# Recognizing a helical surface of SmtB

A helical protein surface poses a problem of fit: nonpolar side chains must be covered by a partner of complementary shape, while the charged groups beside them need water or a counter-charge. The target here, the bacterial transcriptional repressor SmtB, presents such a mixture to a 73-residue minibinder. All structures and outcomes below are predictions, with no binding measurements behind them.

Target sequence: MRDESKIIDAEAVHTARQSLPSEYSFAALELFYKVFADTTRIKILFALKEVELCVYDICAALSLKQSTVSQQLRFLRQTCIVKSRQEGKNVYYSLDDNHITSILLMGLEHINEKR

Starting binder: QSKEDLIEEAREILRRVRPDSEEGRQIARLAKLAIAVLEEARDDDSDMKVDLPRVRLIITELARRLRRIKRRQ

In silico complex, binder last:
């Protein structure tokens, strides 16, 4: 198939093409970002940014219903974005690793960036 | 076909991969991500949208990597 697209700066296009990851990487990254594309999930992740919390305390911090928080935590755990451990009668949740914290903070920094 | 077929393929990858190497752990994480997103997209009340050919790309590559790891072992 011949590419009939207009090119203005061939060197810049060549440079951009050389830095592209694979189609597999694009697909995997798309799925990963979908986990963050929800206000409730973002709120839960920020609540867990610096502390470990059980469902009840997440609900209290965010003023959300237990059914909503429990459902989202199940999804977030399945995607390996949060992890959990049991202590006595309660299950405590935290972010799975430092990359999750970085994604949250860099996104917020960009939104709040003053130029 | 479908989300259910992809979910089952990803679950088979999870059953077979051993999380005793960094590559094995990466395969498991991506398989779990695919399953979770596909299951969420099955919910009629969810606004999660998934392009099945792109998920197939992921699962095909994960299967290829799993076969490579098993040949070394």
């Amino acid at each position: 198939m011949r590419d009939e697209s207009k090119i203005i700066d061939a060197e810049a296009v060549h440079t951009a093409r050389q830095s592209l990851p694979s189609e597999y990487s694009f697909a995997a990254l798309e799925l990963f970002y979908k986990v963050f594309a929800d206000t409730t999930r973002i709120k839960i992740l920020f609540a867990l940014k610096e502390v470990e919390l059980c469902v009840y305390d997440i609900c209290a911090a965010l003023s959300l219903k237990q059914s909503t928080v429990s459902q989202q935590l199940r999804f977030l755990r399945q995607t390996c974005i949060v992890k959990s451990r049991q202590e006595g009668k309660n299950v405590y949740y935290s972010l799975d690793d430092n990359h999750i914290t970085s994604i949250l903070l860099m996104g917020l920094e960009h939104i709040n960036e003053k130029r | 076909q479908s989300k259910e077929d992809l979910i089952e393929e990803a679950r088979e990858i999870l059953r077979r991969v051993r999380p005793d190497s960094e590559e094995g752990r990466q395969i498991a994480r991506l398989a779990k991500l695919a399953i979770a997103v596909l299951e969420e997209a099955r919910d009629d009340d969810s606004d999660m949208k998934v392009d099945l050919p792109r998920v197939r790309l992921i699962i095909t590559e994960l299967a290829r990597r799993l076969r490579r790891i098993k040949r070394r072992q």

Initially, the binder's helix 2 lies against target L31, F32, F75, Q78, T79 and C80. The following loop meets target K34, and helix 3 covers target E23, Y24, A27, A28, E30 and L31. Each step alters the best design so far and is compared with it. Substitutions always refer to the binder.

## Helix 2 and its neighbors

Step 1 combines L30→M, A36→G and K49→R. Binder L30 grazes target Y24 and A28, A36 rests on target F75 and Q78, and K49 makes a backbone hydrogen bond to target K34. The variant scores above the start and becomes the best design so far. M30 settles on A28, G36 only skims the target, R49 keeps the bond, and binder L57 and L62 gain contact with Y24. Less bulk at 36 may let the helices seat better, though no substitution can be credited alone.

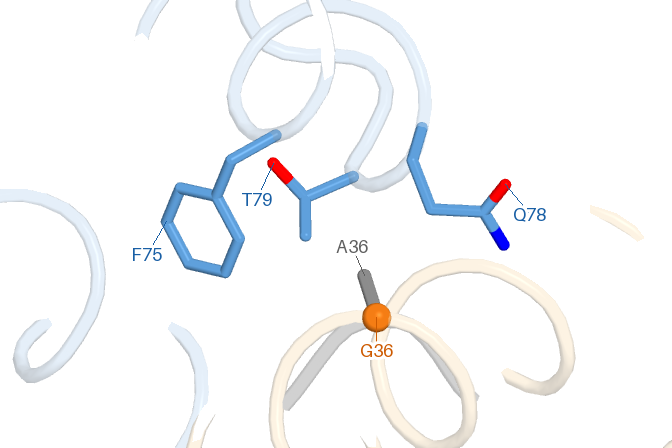
A36→G beside target F75, Q78 and T79, with the old side chain gray, the new one orange and target residues blue. The close-ups each come from a single predicted structure, whose polar contacts are dashed; the text counts only contacts that most of the models share.

Step 2 brings M30→F, E40→A and R54→K. Binder M30 touches target A28, E40 lies on target F75, and R54 forms a salt bridge with target E30. The result scores below the best design so far and is dropped. F30 and A40 keep their partners, and K54 retains the bridge while packing on target A27, but binder I58 loses target L31. That loss of nonpolar cover may be the cost.

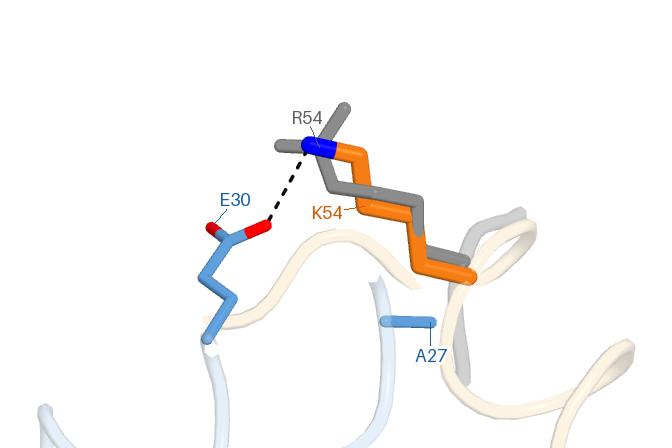
R54→K with target A27 and E30.

In step 3, L33→M changes the residue covering target L31, F32 and T79, and G36→L replaces the glycine skimming target F75, Q78 and T79. This pair scores far below the best design so far. M33 keeps the same partners, L36 presses on its neighbors, and binder E40 gains a salt bridge to target R41, but binder K32 leaves target C80. The leucine plausibly wedges helix 2 out of position.

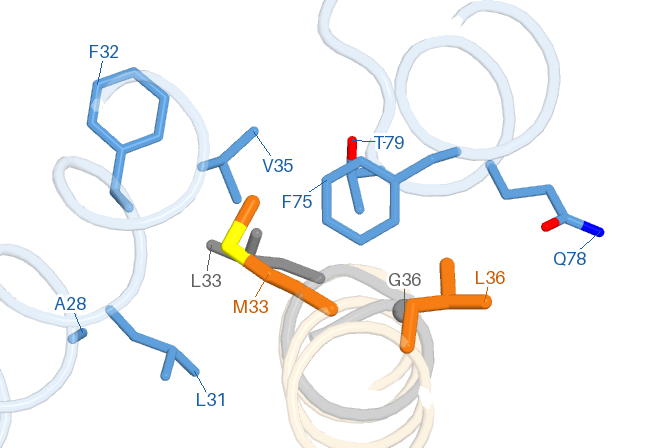
L33→M and G36→L among target A28, L31, F32, V35, F75, Q78 and T79.

Step 4 pairs K32→R, at the contact with target C80, with R49→Y, at the backbone bond to target K34. It scores below the best design so far. Both contacts persist, and R32 adds hydrogen bonds to the backbone of target R77 and Q78, so the contacts do not explain the decline.

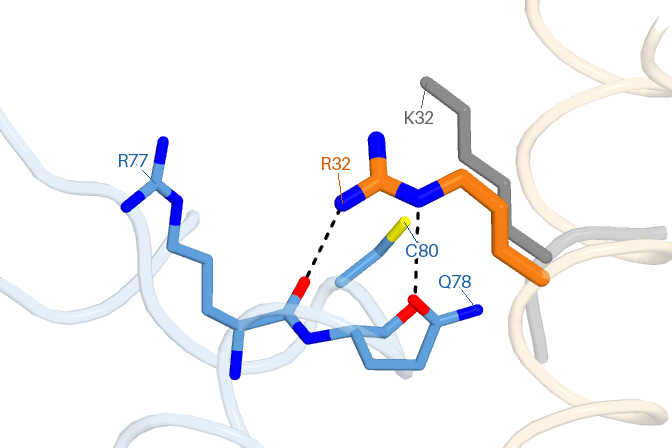
K32→R near target R77, Q78 and C80.

Step 5 introduces L33→F and I35→F, where binder L33 covers target L31, F32 and T79 and I35 brushes target Q78. The design scores below the best so far. F33 also reaches target V35, whereas F35 finds no lasting partner. Binder V50 and V55 gain target L31, but R54 no longer packs on target E30, suggesting that the rings shift the binder's seating.

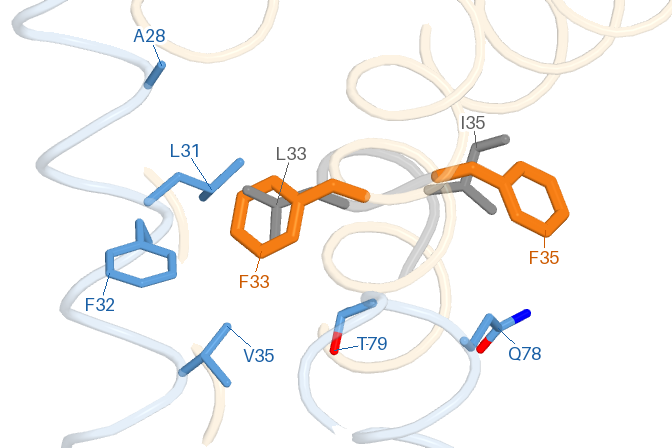
L33→F and I35→F with target A28, L31, F32, V35, Q78 and T79.

## The loop and the flanking helices

Step 6 makes E40→L, against target F75, and R49→N, at the bond to target K34. The variant scores about level with the best design so far, which stays in place. Both contacts survive, while binder M30 gains target L31 and V37 gains F75. A bond made through the backbone can outlast a side-chain change, which may explain the tolerance at 49.

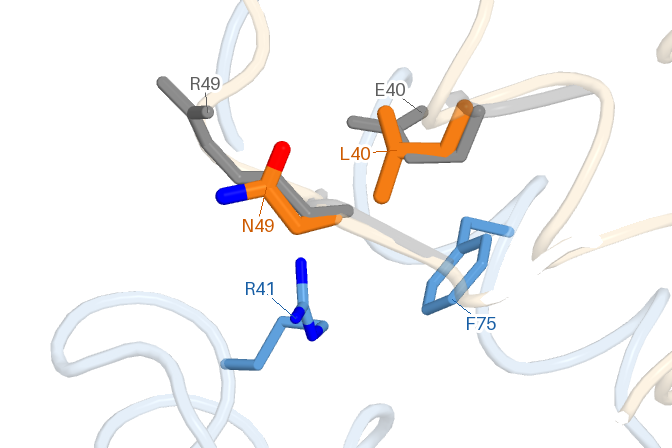
E40→L and R49→N, with target R41 and F75.

Step 7 joins M48→Y, R49→I and E61→L. Binder M48 lies on target K34 and F75, R49 bonds to K34, and E61 rests on target Y24. Together they score far below the best design so far, and no reliable binding pose emerges. A rigid ring may fit poorly where flexible methionine lies, but the cause cannot be isolated.

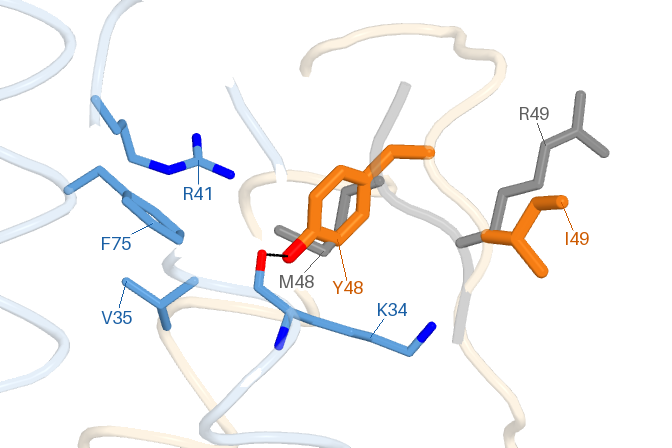
M48→Y and R49→I with target K34, V35, R41 and F75.

Step 8 tries V37→M, V50→N and L62→W. Binder V37 touches target L31, V50 grazes L31 and K34, and L62 meets target Y24. The variant scores far below the best design so far, and its placement on the target is uncertain. Two larger side chains and a polar one, all replacing compact nonpolar residues, could disturb the binder's own packing.

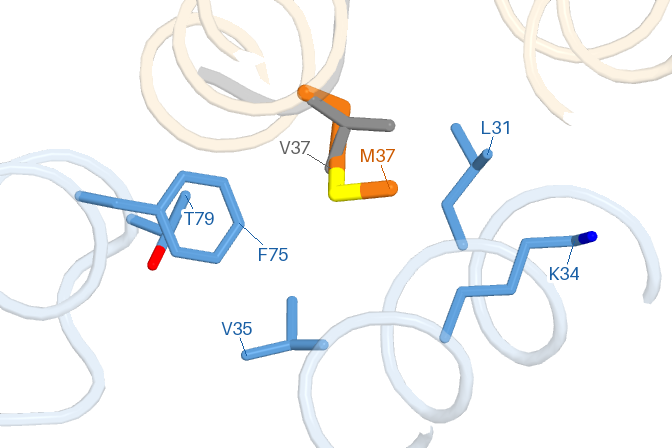
V37→M with target L31, K34, V35, F75 and T79.

In step 9, A34→Y enlarges a residue that just reaches target L31, and R54→W replaces the salt-bridge partner of target E30. These score far below the best design so far, again without a dependable pose. Tryptophan cannot supply the counter-charge, and tyrosine may not fit an alanine's space.

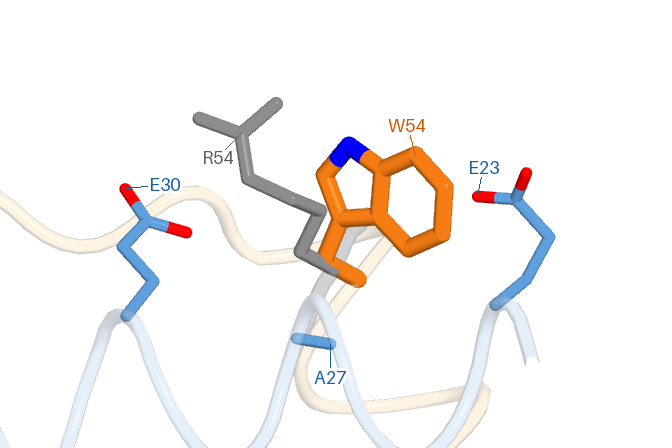
R54→W beside target E23, A27 and E30.

## Around target L31 and Y24

Step 10 combines L33→W, over target L31, F32 and T79, with V50→L, at the fringe of target L31 and K34. It scores far below the best design so far. W33 trades L31 for target V35, and L50 packs on K34. Binder E40 pairs with target R41, but K32 loses target C80 and binder D47 approaches the like-charged target D38. The added bulk appears to displace the binder.

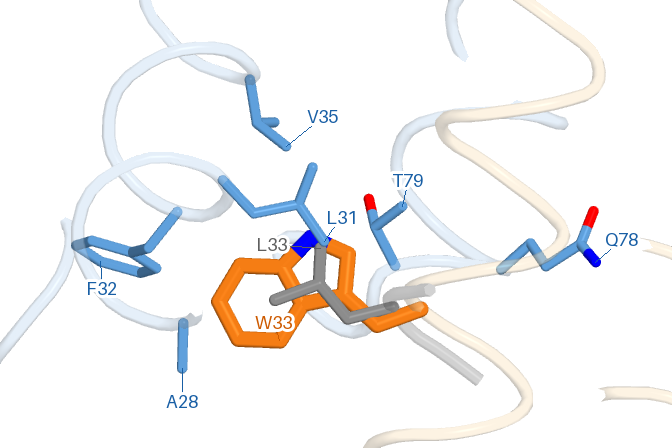
L33→W among target A28, L31, F32, V35, Q78 and T79.

Step 11 installs L33→R and E40→K, replacing the leucine on target L31, F32 and T79 and the glutamate on target F75. The design scores roughly even with the best so far and is not kept. R33 packs on F32 and T79 and hydrogen-bonds to the T79 backbone, while binder M30 picks up L31. K40 stays on F75 despite the nearby positive charge of target R41. Arginine's long stem probably stands in for part of the leucine.

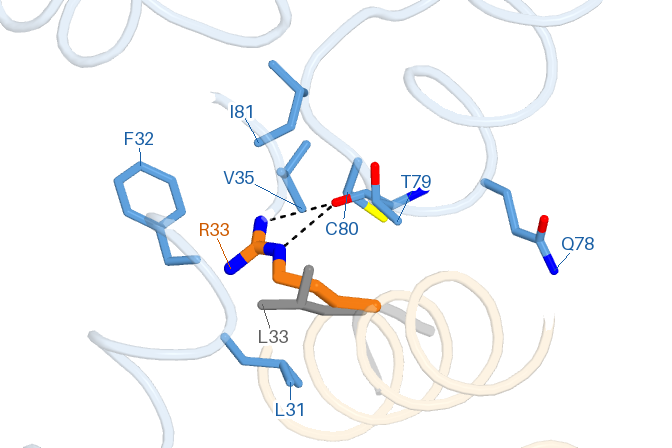
L33→R with target L31, F32, V35, Q78, T79, C80 and I81.

Step 12 makes R42→L and L57→I. Binder R42 has no lasting target contact, and L57 rests on target E23 and Y24. The pair scores above the best design so far and takes its place. L42 remains out of contact, and I57 only grazes E23, Y24 and A27. The contacts offer no explanation, so the benefit may arise within the binder.

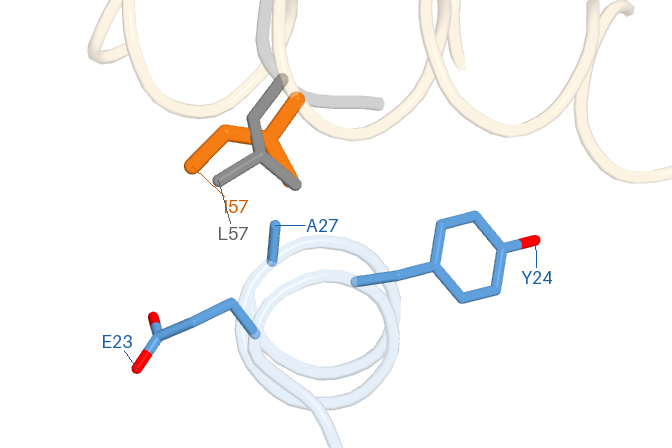
L57→I near target E23, Y24 and A27.

Step 13 brings L33→E, A34→I and M48→Y. Binder L33 covers target L31, F32 and T79, A34 brushes L31, and M48 lies on target K34 and F75. This combination scores far below the best design so far and yields no trustworthy pose. Glutamate has a shorter stem than arginine and may be unable to lift its charge clear of the nonpolar patch. Crowding at 34 or 48 is also plausible.

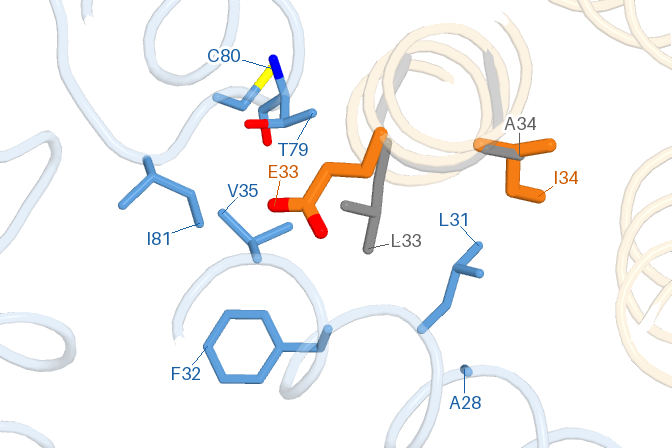
L33→E and A34→I, laid onto the earlier design's pose, with target A28, L31, F32, V35, T79, C80 and I81.

Step 14 applies E40→M, on target F75, with E61→Q and L62→F, both on target Y24. The outcome is a score far below the best design so far. All the new residues keep their partners, although binder D47 nears target D38. Repulsion between these acids may contribute, but the contacts leave so large a fall mostly unexplained.

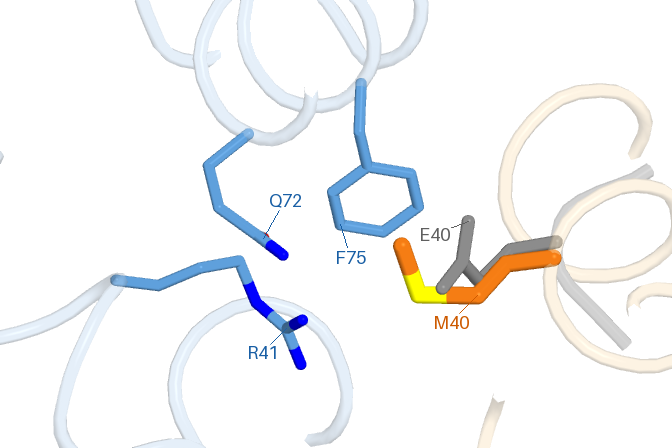
E40→M with target R41, Q72 and F75.

## From the loop to the edges of the site

Step 15 changes the loop through R49→E and V50→A. Binder R49 holds the backbone bond to target K34, and V50 lightly touches target L31 and K34. The variant scores far below the best design so far. Neither new residue keeps a steady contact. Since tyrosine and asparagine at 49 preserve the bond, its loss may reflect the negative charge or a loop no longer braced by valine.

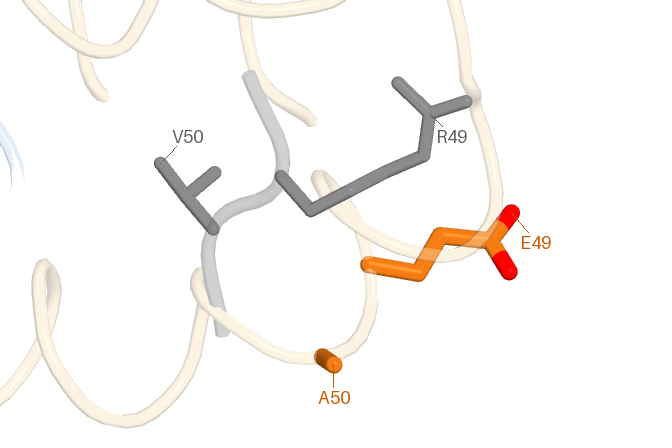
R49→E and V50→A, with the old binder laid onto the new pose and no target residue close enough to draw.

Step 16 couples K32→W, at target C80, with A34→R, at the edge of target L31. It scores far below the best design so far, and no convincing pose is found. The same happens with tyrosine and isoleucine at 34, hinting at little room there, though the tryptophan may share responsibility.

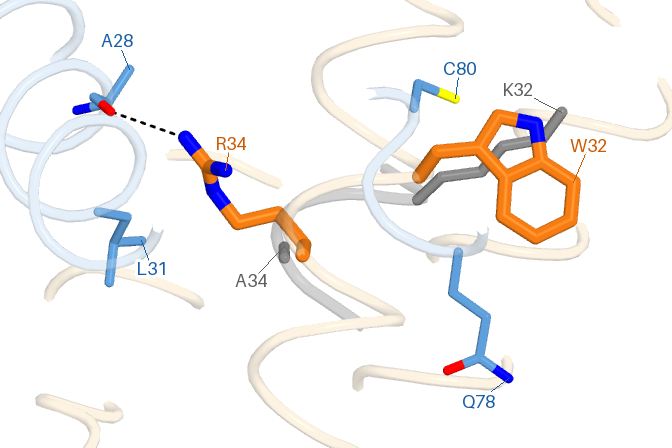
K32→W and A34→R with target A28, L31, Q78 and C80.

Step 17 makes L33→A, V50→I and I57→N. Binder L33 covers target L31, F32 and T79, V50 skims target L31 and K34, and I57 skims target E23, Y24 and A27. The trio scores far below the best design so far. A33 and I50 make only glancing contacts and N57 none that lasts, although binder D43 gains a hydrogen bond to target Q71. Alanine is probably too short to cover the patch.

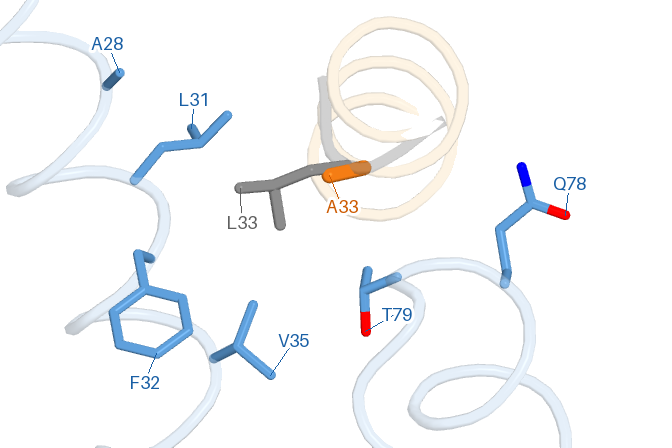
L33→A among target A28, L31, F32, V35, Q78 and T79.

Step 18 combines G36→L, E61→F and R65→L. Binder G36 skims target F75, Q78 and T79, while E61 and R65 lie on target Y24. The design scores far below the best so far. L36 packs on Q78 and T79 and F61 on Y24, but L65 loses contact and binder D47 approaches target D38. As in step 3, K32 leaves target C80, consistent with leucine at 36 acting as a wedge.

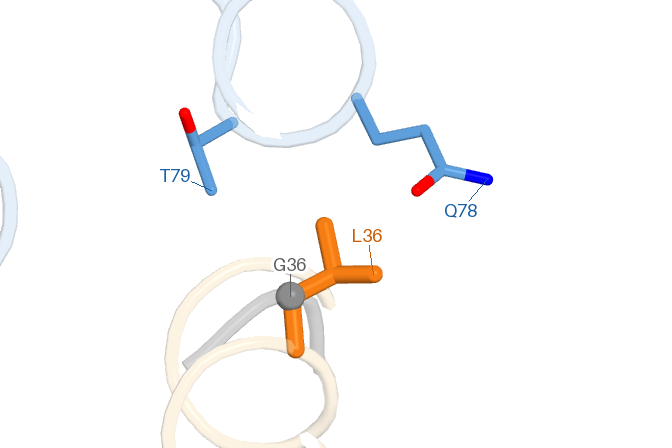
G36→L against target Q78 and T79.

## The assembled interface

The best design overall comes from step 12 and carries L30→M, A36→G, R42→L, K49→R and L57→I. It scores above the start, and its interface is predicted with confidence. Its contacts also include a salt bridge from binder R29 to target D96 and a hydrogen bond from binder E39 to target Q78.

Final binder: QSKEDLIEEAREILRRVRPDSEEGRQIARMAKLAIGVLEEALDDDSDMRVDLPRVRIIITELARRLRRIKRRQ

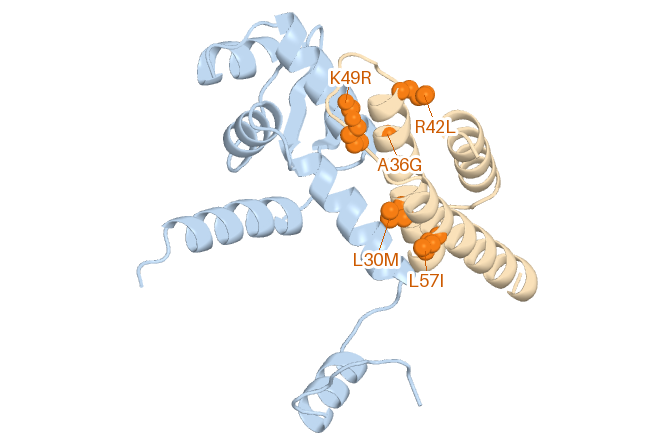
The whole final complex, with the target pale blue, the binder pale orange and side chains that differ from the start as orange spheres.

Because substitutions always come in groups, the preferences at single positions are inferences. The predictions favor medium-sized nonpolar side chains over target A28, L31 and F32: binder M30, L33, V37 and I58. Arginine can serve at 33, whereas variants with aromatic rings, alanine or glutamate there score lower. Binder positions 34 and 36 appear to need very small residues.

In the loop, the favored arrangement keeps flexible M48 on target K34 and F75, valine at 50, and the backbone bond from 49 to K34. Position 40 tolerates leucine or lysine against F75. At the edges, the predictions favor binder K32 on target C80, R54 paired with target E30, and E61, L62 and R65 around target Y24. They disfavor adding aromatic bulk, losing the loop's hold on K34, and bringing binder D47 near target D38. Extra contacts alone do not make a better predicted fit to this surface.